Q: The target is a gamma-glutamylcyclotransferase family protein from Gloeobacter: MLFFWHAVDYLFVYGTLRRGEGNHPLLTGRTTFAGPASCHGFLYTVEDRYPVLRLDKSGPAVVGELYCPIDAARSQLFANLDRLEGVDEGLYQPEVLEQSSGSWLVYTAGPALVAYCQPENRIVGEDWCRYRIERSRLGQD

The starting binder is a nanobody: EVQLVESGGGLVQAGGSLRLSCVASGIDISGKGLAWYRQPPGNERDWVATILEGATDYADSVKGRFTVSRDNAKNTLYLQMNSLEPEDTATYYCWDIILRIWGQGTLVTVSS

The two are predicted to dock like this:
Amino acid sequence: MLFFWHAVDYLFVYGTLRRGEGNHPLLTGRTTFAGPASCHGFLYTVEDRYPVLRLDKSGPAVVGELYCPIDAARSQLFANLDRLEGVDEGLYQPEVLEQSSGSWLVYTAGPALVAYCQPENRIVGEDWCRYRIERSRLGQD
Amino acid sequence: EVQLVESGGGLVQAGGSLRLSCVASGIDISGKGLAWYRQPPGNERDWVATILEGATDYADSVKGRFTVSRDNAKNTLYLQMNSLEPEDTATYYCWDIILRIWGQGTLVTVSS
Repeated sequence: MLFFWHAVDYLFVYGTLRRGEGNHPLLTGRTTFAGPASCHGFLYTVEDRYPVLRLDKSGPAVVGELYCPIDAARSQLFANLDRLEGVDEGLYQPEVLEQSSGSWLVYTAGPALVAYCQPENRIVGEDWCRYRIERSRLGQD
Repeated sequence: EVQLVESGGGLVQAGGSLRLSCVASGIDISGKGLAWYRQPPGNERDWVATILEGATDYADSVKGRFTVSRDNAKNTLYLQMNSLEPEDTATYYCWDIILRIWGQGTLVTVSS
């Protein structure tokens, strides 16, 4: 059997898998866009290369997007995502959120990235794409 | 080309100590996120420790016994391993968190 998180209804993405971000092509042809969405937590930068999420019910809204896996592509999609997210290495870890809309897969900080989840790395506003654009406008190369 | 080369492994009796080194070339490790992993014989790689500017974190199984550090001038990451147990027997790897590049590993064998 597949891992339990491969059976979710939706994939929630908040970082480099979002529309217009570098890893978004992994979703193309394998999911259908289900709309903008949010969850609660805190977002942190990993050296301004990608973000990492800690879920927290008391936290602010984290800006993201929902995607519905296409059934025929499910196995390949989740194998590719787990590899991208370094699940075997403990870089990110899969979490399943039960929402009124269904179950959502979210990749959150795994053990290797927890050290980055500090105030100094916080992305205030919890929107990776806005953060990245603002860093670019400030001339930070 | 970016390379990470681990060394310092060997045979040690339980209770002993070893210091592992990971020399980087092709990248300046100053301020970068780096990690140690280990792969016990016949098992998957397990996370051991992460170091970044201003922070370190350790797997529960090694807390208090292992210390990660770096020497920016030598472009080298260290893992000081104390109070070694047979369960620490593994090939130890260093890893760059951003580039996701592995070294070749260095074998540590802890005999009882």

Where do they meet?

A: With each chain numbered sequentially, the nanobody covers target residues E47 to Y50, L84 to L91, and P111 to Y116. Its CDR loops take part, as do framework residues Y37, W47 and W102. All structures and binding effects here are computed predictions, not measurements.

Q: Round 1 substitutes G to N at position 33 in CDR1, where the backbone hydrogen-bonds to target E47 and Y116. How does the interaction change?

A: It is predicted to weaken greatly, and no reliable pose emerges. Such a close backbone approach probably leaves no room for a side chain.

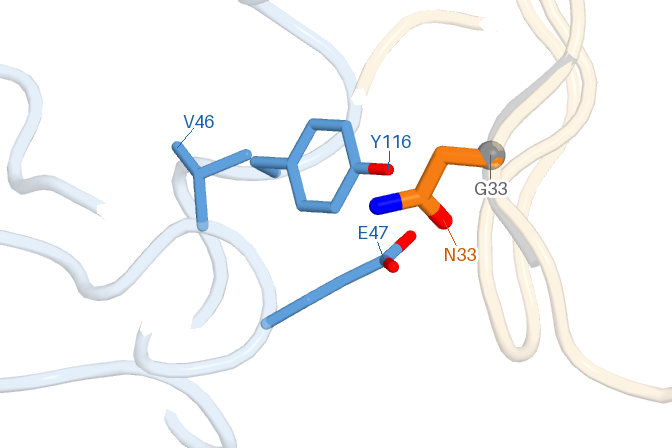
G to N at position 33, overlaid near target E47 and Y116, with the old residue gray, the new orange and the target blue. The close-ups each come from a single predicted structure, whose polar contacts are dashed; some don't hold up in repeat predictions, and the text doesn't count them.

Q: Round 2 is A to S at position 55 in CDR2, which grazes target A115. How does it compare?

A: It falls short in predicted affinity, although the binder's S55 hydrogen-bonds to the backbone of target A115. That bond may not repay the cost of stripping water from the hydroxyl.

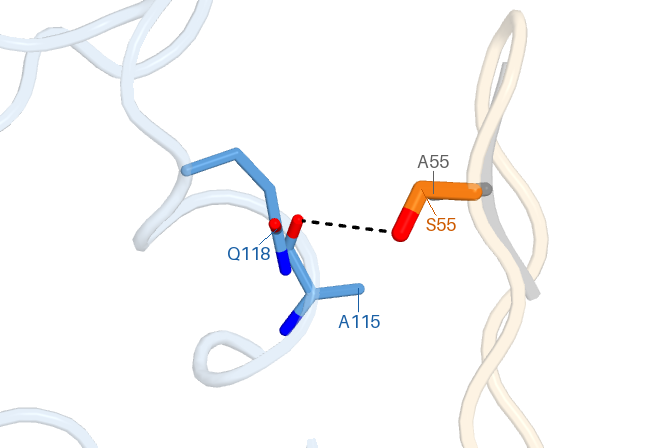
A to S at position 55, beside target A115 and Q118.

Q: Round 3 combines G to S at 33, T to S at 50 and D to T at 57. Binder T50 hydrogen-bonds to target A112's backbone, and D57 brushes target P111, V114 and A115. Is binding more or less avid?

A: Much less avid, the prediction suggests, with no dependable pose. Losing the glycine could suffice, but the effects cannot be separated.

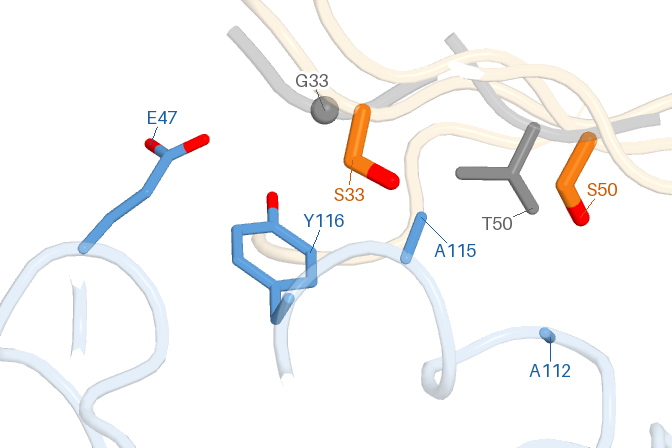
G to S at 33 and T to S at 50, near target E47, A112 and Y116.

Q: Round 4 is G to K at position 54, a CDR2 residue without steady target contact. Is the binder improved?

A: It appears so in the model, and this becomes the working design. K54 just reaches target E120, while binder R100 gains a hydrogen bond to target R83's backbone. Charge attraction may help, though so faint a contact explains little.

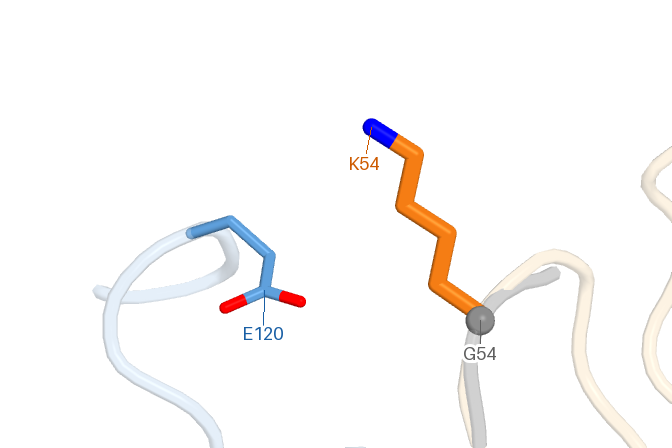
G to K at position 54, with target E120.

Q: Round 5 brings D to T at 28, L to F at 52 and D to N at 57. Binder D28 has no steady contact, L52 rests against target A115 and Y116, and D57 skims the target near V114. Enhancing, neutral or detrimental?

A: Enhancing, by prediction, so all three join K54 in the working design. F52 packs against target E47 and Y116, N57 hydrogen-bonds to target P111's backbone and touches V114, and T28 stays uninvolved. Binder T50 and A55 gain packing, while I97's hydrogen bond to target Y50 and R100's to target R83 disappear. A snugger CDR2 is a plausible cause, but no single substitution can take credit.

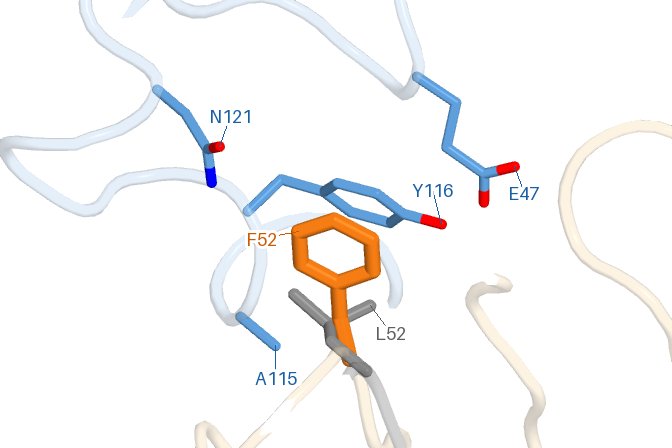
L to F at position 52, among target E47, A115 and Y116.

Q: Round 6 has K to N at 32, N to Y at 57 and I to M at 97. Binder K32 lies near the like-charged target R49, N57 holds target P111 and V114, and I97 in CDR3 contacts target L91 and Y116. Is affinity lost?

A: Yes, a great deal of predicted affinity. The nanobody shifts pose, with Y57 at target R30, M97 at target N23, L26 and L84, and N32 grazing target R83. Any relief of repulsion seems outweighed by losing the original fit.

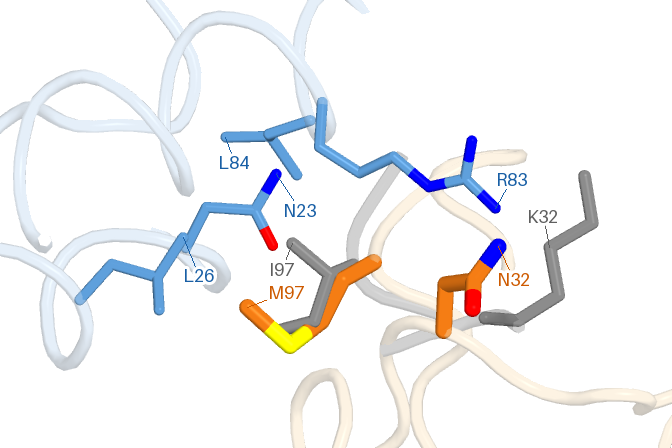
I to M at 97 and K to N at 32, overlaid near target N23, L26, R83 and L84.

Q: Round 7 is G to A at 31, G to L at 33 and N to L at 57. Binder G31 brushes target E47, while G33 and N57 make their hydrogen bonds. What happens to the interaction?

A: It is sharply diminished in the model, with no trustworthy pose. Leucine probably crowds position 33 and cannot replace the amide at 57, though neither effect is isolated.

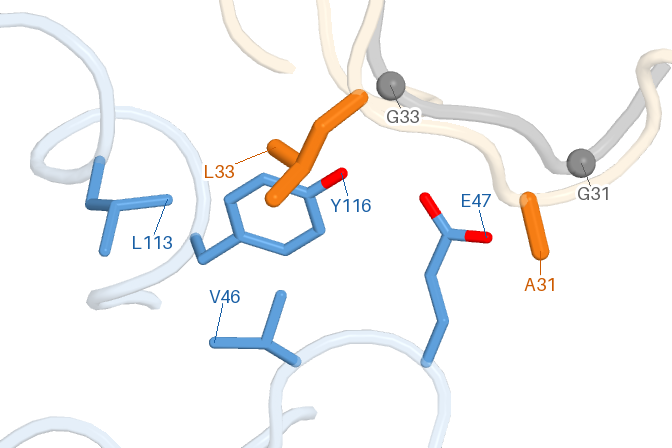
G to L at 33 and G to A at 31, overlaid near target E47, L113 and Y116.

Q: Round 8 makes G to H at 33, I to Q at 98 and R to S at 100. Besides G33's bonds, this involves I98's packing against target E47, R49 and Y50, and R100's hold on target L84 and L91. How does it compare with the working design?

A: Its predicted affinity falls far short, and its placement is uncertain. Three contact points change together, so the blame cannot be divided.

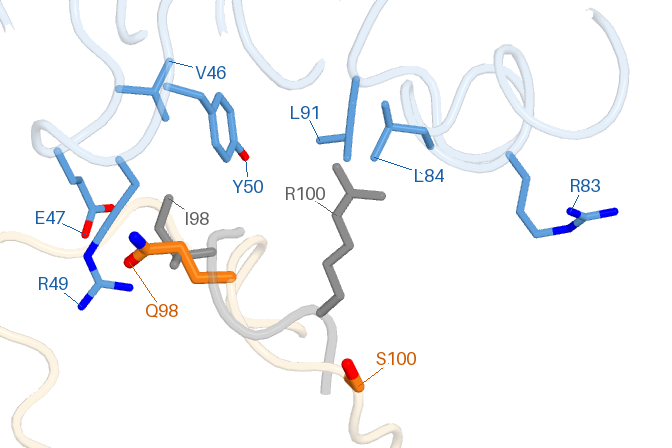
I to Q at 98 and R to S at 100, overlaid near target R49, Y50, L84 and L91.

Q: Round 9 is F to D at 52, A to W at 55 and N to V at 57. These binder positions touch target E47 and Y116, A115 and Q118, and P111 and V114, respectively. More or less avid?

A: Far less, as modelled, without a convincing pose. Aspartate may repel target E47, and tryptophan may overfill alanine's space.

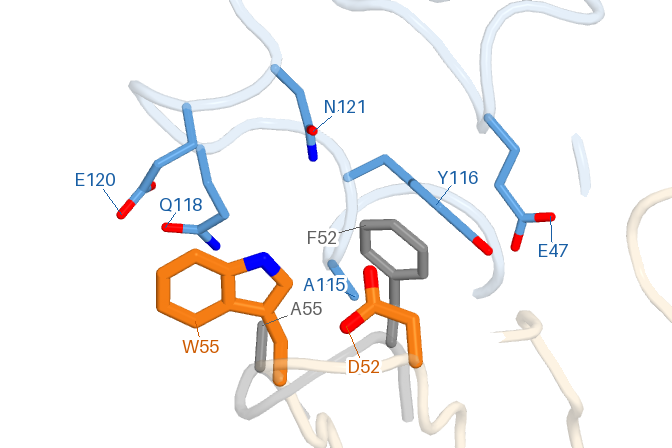
A to W at 55 and F to D at 52, near target E47, A115, Y116 and Q118.

Q: Round 10 pairs A to W at 55 and N to W at 57, both lying along the target's P111 to Q118 stretch, with I to N at 98, against target E47, R49 and Y50. Is that an improvement?

A: It appears not; predicted binding worsens greatly. In a different pose, W55 meets target Q76, W57 meets target P25, L26 and R30, and N98 grazes target R83 and L84. The original site may not accommodate the added bulk and polarity.

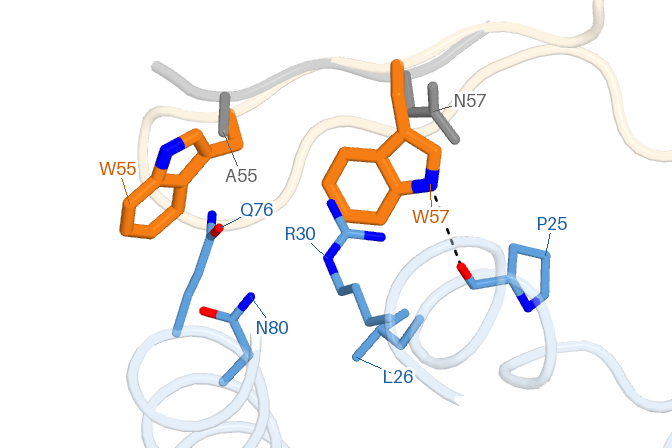
N to W at 57 and A to W at 55, overlaid near target P25, L26, R30 and Q76.

Q: Round 11 is T to V at position 50, which hydrogen-bonds to target A112's backbone and packs against A112 and A115. How would you classify it?

A: Strongly detrimental, by prediction, with no reliable pose. Valine has nearly threonine's shape but lacks its hydroxyl, which suggests the hydrogen bond matters.

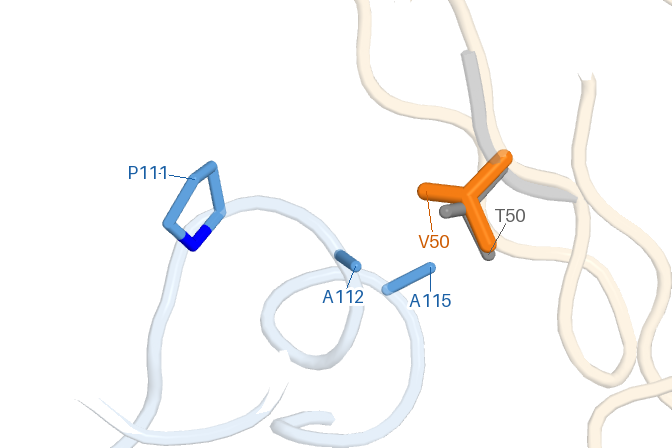
T to V at position 50, overlaid near target P111, A112 and A115.

Q: Round 12 is I to R at position 98, which rests on target E47, R49 and Y50. Does it lose affinity?

A: Yes, the computed loss is large. R98 forms a salt bridge with target E47, but sits near the positive R49 and no longer packs against target Y50. Binder T50 and I97 also lose some packing. One favorable charge pair apparently cannot offset the repulsion and poorer fit.

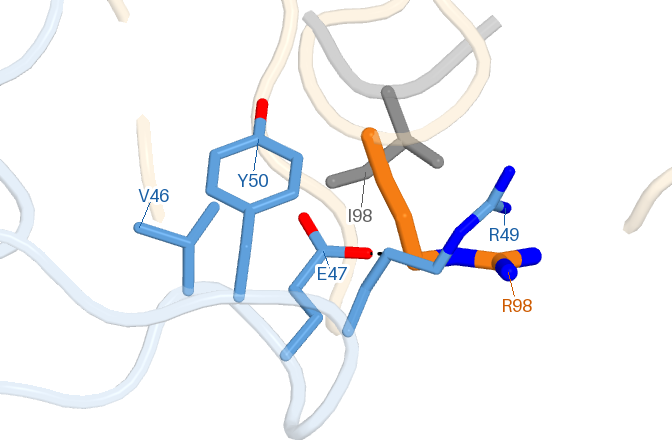
I to R at position 98, beside target E47, R49 and Y50.

Q: Round 13 is G to R at position 33, whose backbone bonds to target E47 and Y116. How is the interaction altered?

A: It is predicted to be greatly diminished, with no dependable pose. Arginine could in principle pair with target E47, but space seems to matter more than charge here.

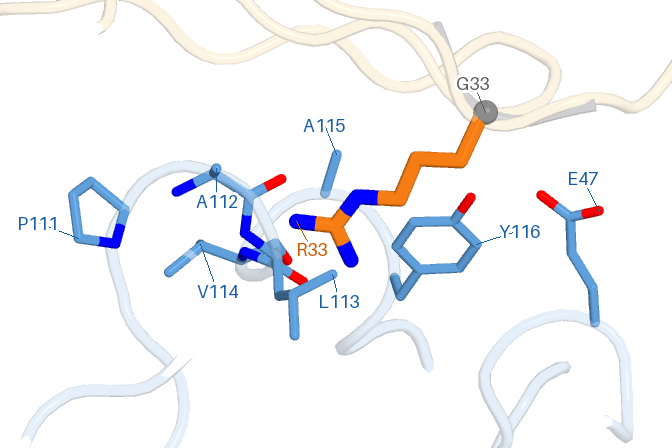
G to R at position 33, overlaid near target E47 and P111 to Y116.

Q: Round 14 has T to M at 56, N to M at 57 and I to N at 98. Binder T56 brushes target A115, N57 holds target P111 and V114, and I98 covers target E47, R49 and Y50. How does it compare?

A: It falls far short in expected affinity. The pose changes, leaving M56 without steady contact, M57 skimming target P25, L26 and R30, and N98 skimming target R83 and L84. Giving up two anchors together is a likely cause.

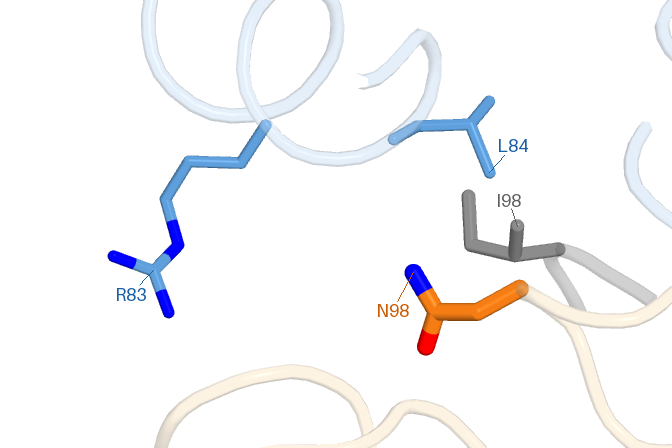
I to N at position 98, overlaid near target R83 and L84.

Q: Round 15 is I to V at position 98, again on target E47, R49 and Y50. More or less avid?

A: Apparently neither; predicted binding is about the same, and the working design keeps isoleucine. V98 contacts the same residues, although binder I97 and R100 slip off target L91. A slightly smaller branched, nonpolar side chain seems sufficient.

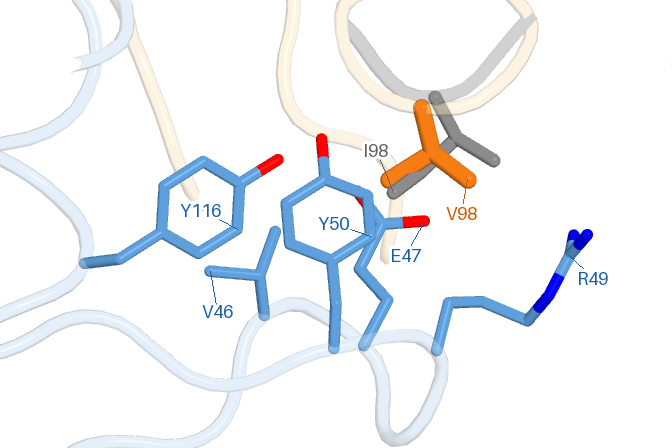
I to V at position 98, beside target E47, R49 and Y50.

Q: Round 16 is G to K at 33, I to Y at 97 and I to N at 98. Together these positions touch target E47, R49, Y50, L91 and Y116. Is the binder improved?

A: It appears not; modelled binding is far worse and no clear pose emerges. Replacing the glycine could account for this alone, so we learn little about tyrosine at 97.

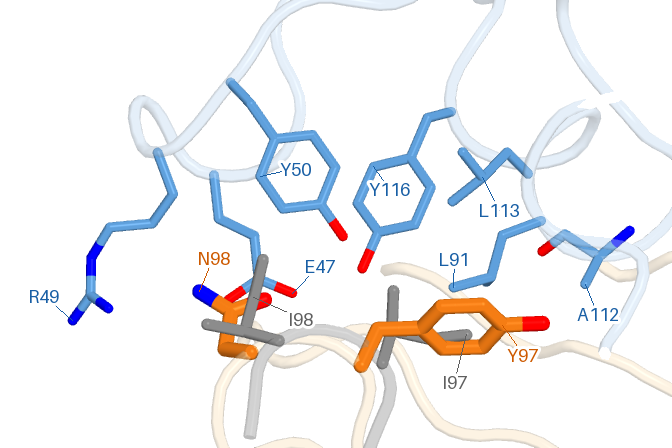
I to Y at 97 and I to N at 98, overlaid near target R49, Y50, L91 and Y116.

Q: Which design is best overall?

A: The one from round 5, carrying T28, F52, K54 and N57, with a confidently modelled interface and far better predicted binding than the start: EVQLVESGGGLVQAGGSLRLSCVASGITISGKGLAWYRQPPGNERDWVATIFEKATNYADSVKGRFTVSRDNAKNTLYLQMNSLEPEDTATYYCWDIILRIWGQGTLVTVSS

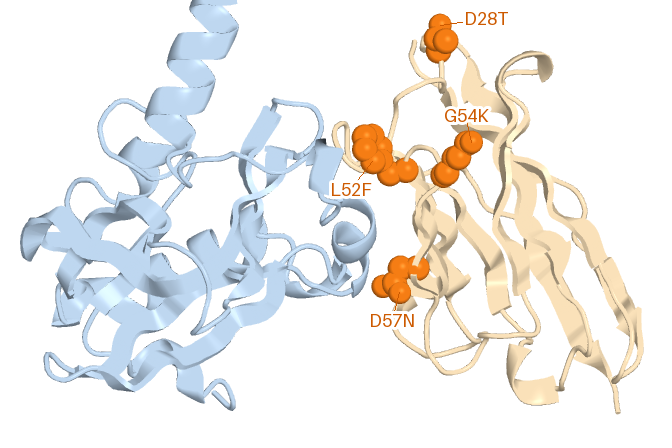
The final complex, with the target pale blue, the binder pale orange and the changed side chains as orange spheres.

Q: What does this target want from a binder?

A: The predictions favor glycine at binder position 33, letting the backbone reach target E47 and Y116, and threonine at 50, bonding to target A112. They favor isoleucine or valine at 98, against target E47, R49 and Y50, and alanine over serine at 55. Lysine at 54 helps, while F52 and N57 are supported only as a group with T28.

Binder Y37, W47 and W95 also contribute contacts around target E89, L91, P111 and A112, but are never varied. I97 and R100, near target L91, change only alongside other residues.

The predictions argue against a side chain at 33, losing the hydroxyl at 50 and arginine at 98. Combinations that add bulk at 55 or 57 also fare poorly. A new hydrogen bond or salt bridge does not by itself mean better predicted binding.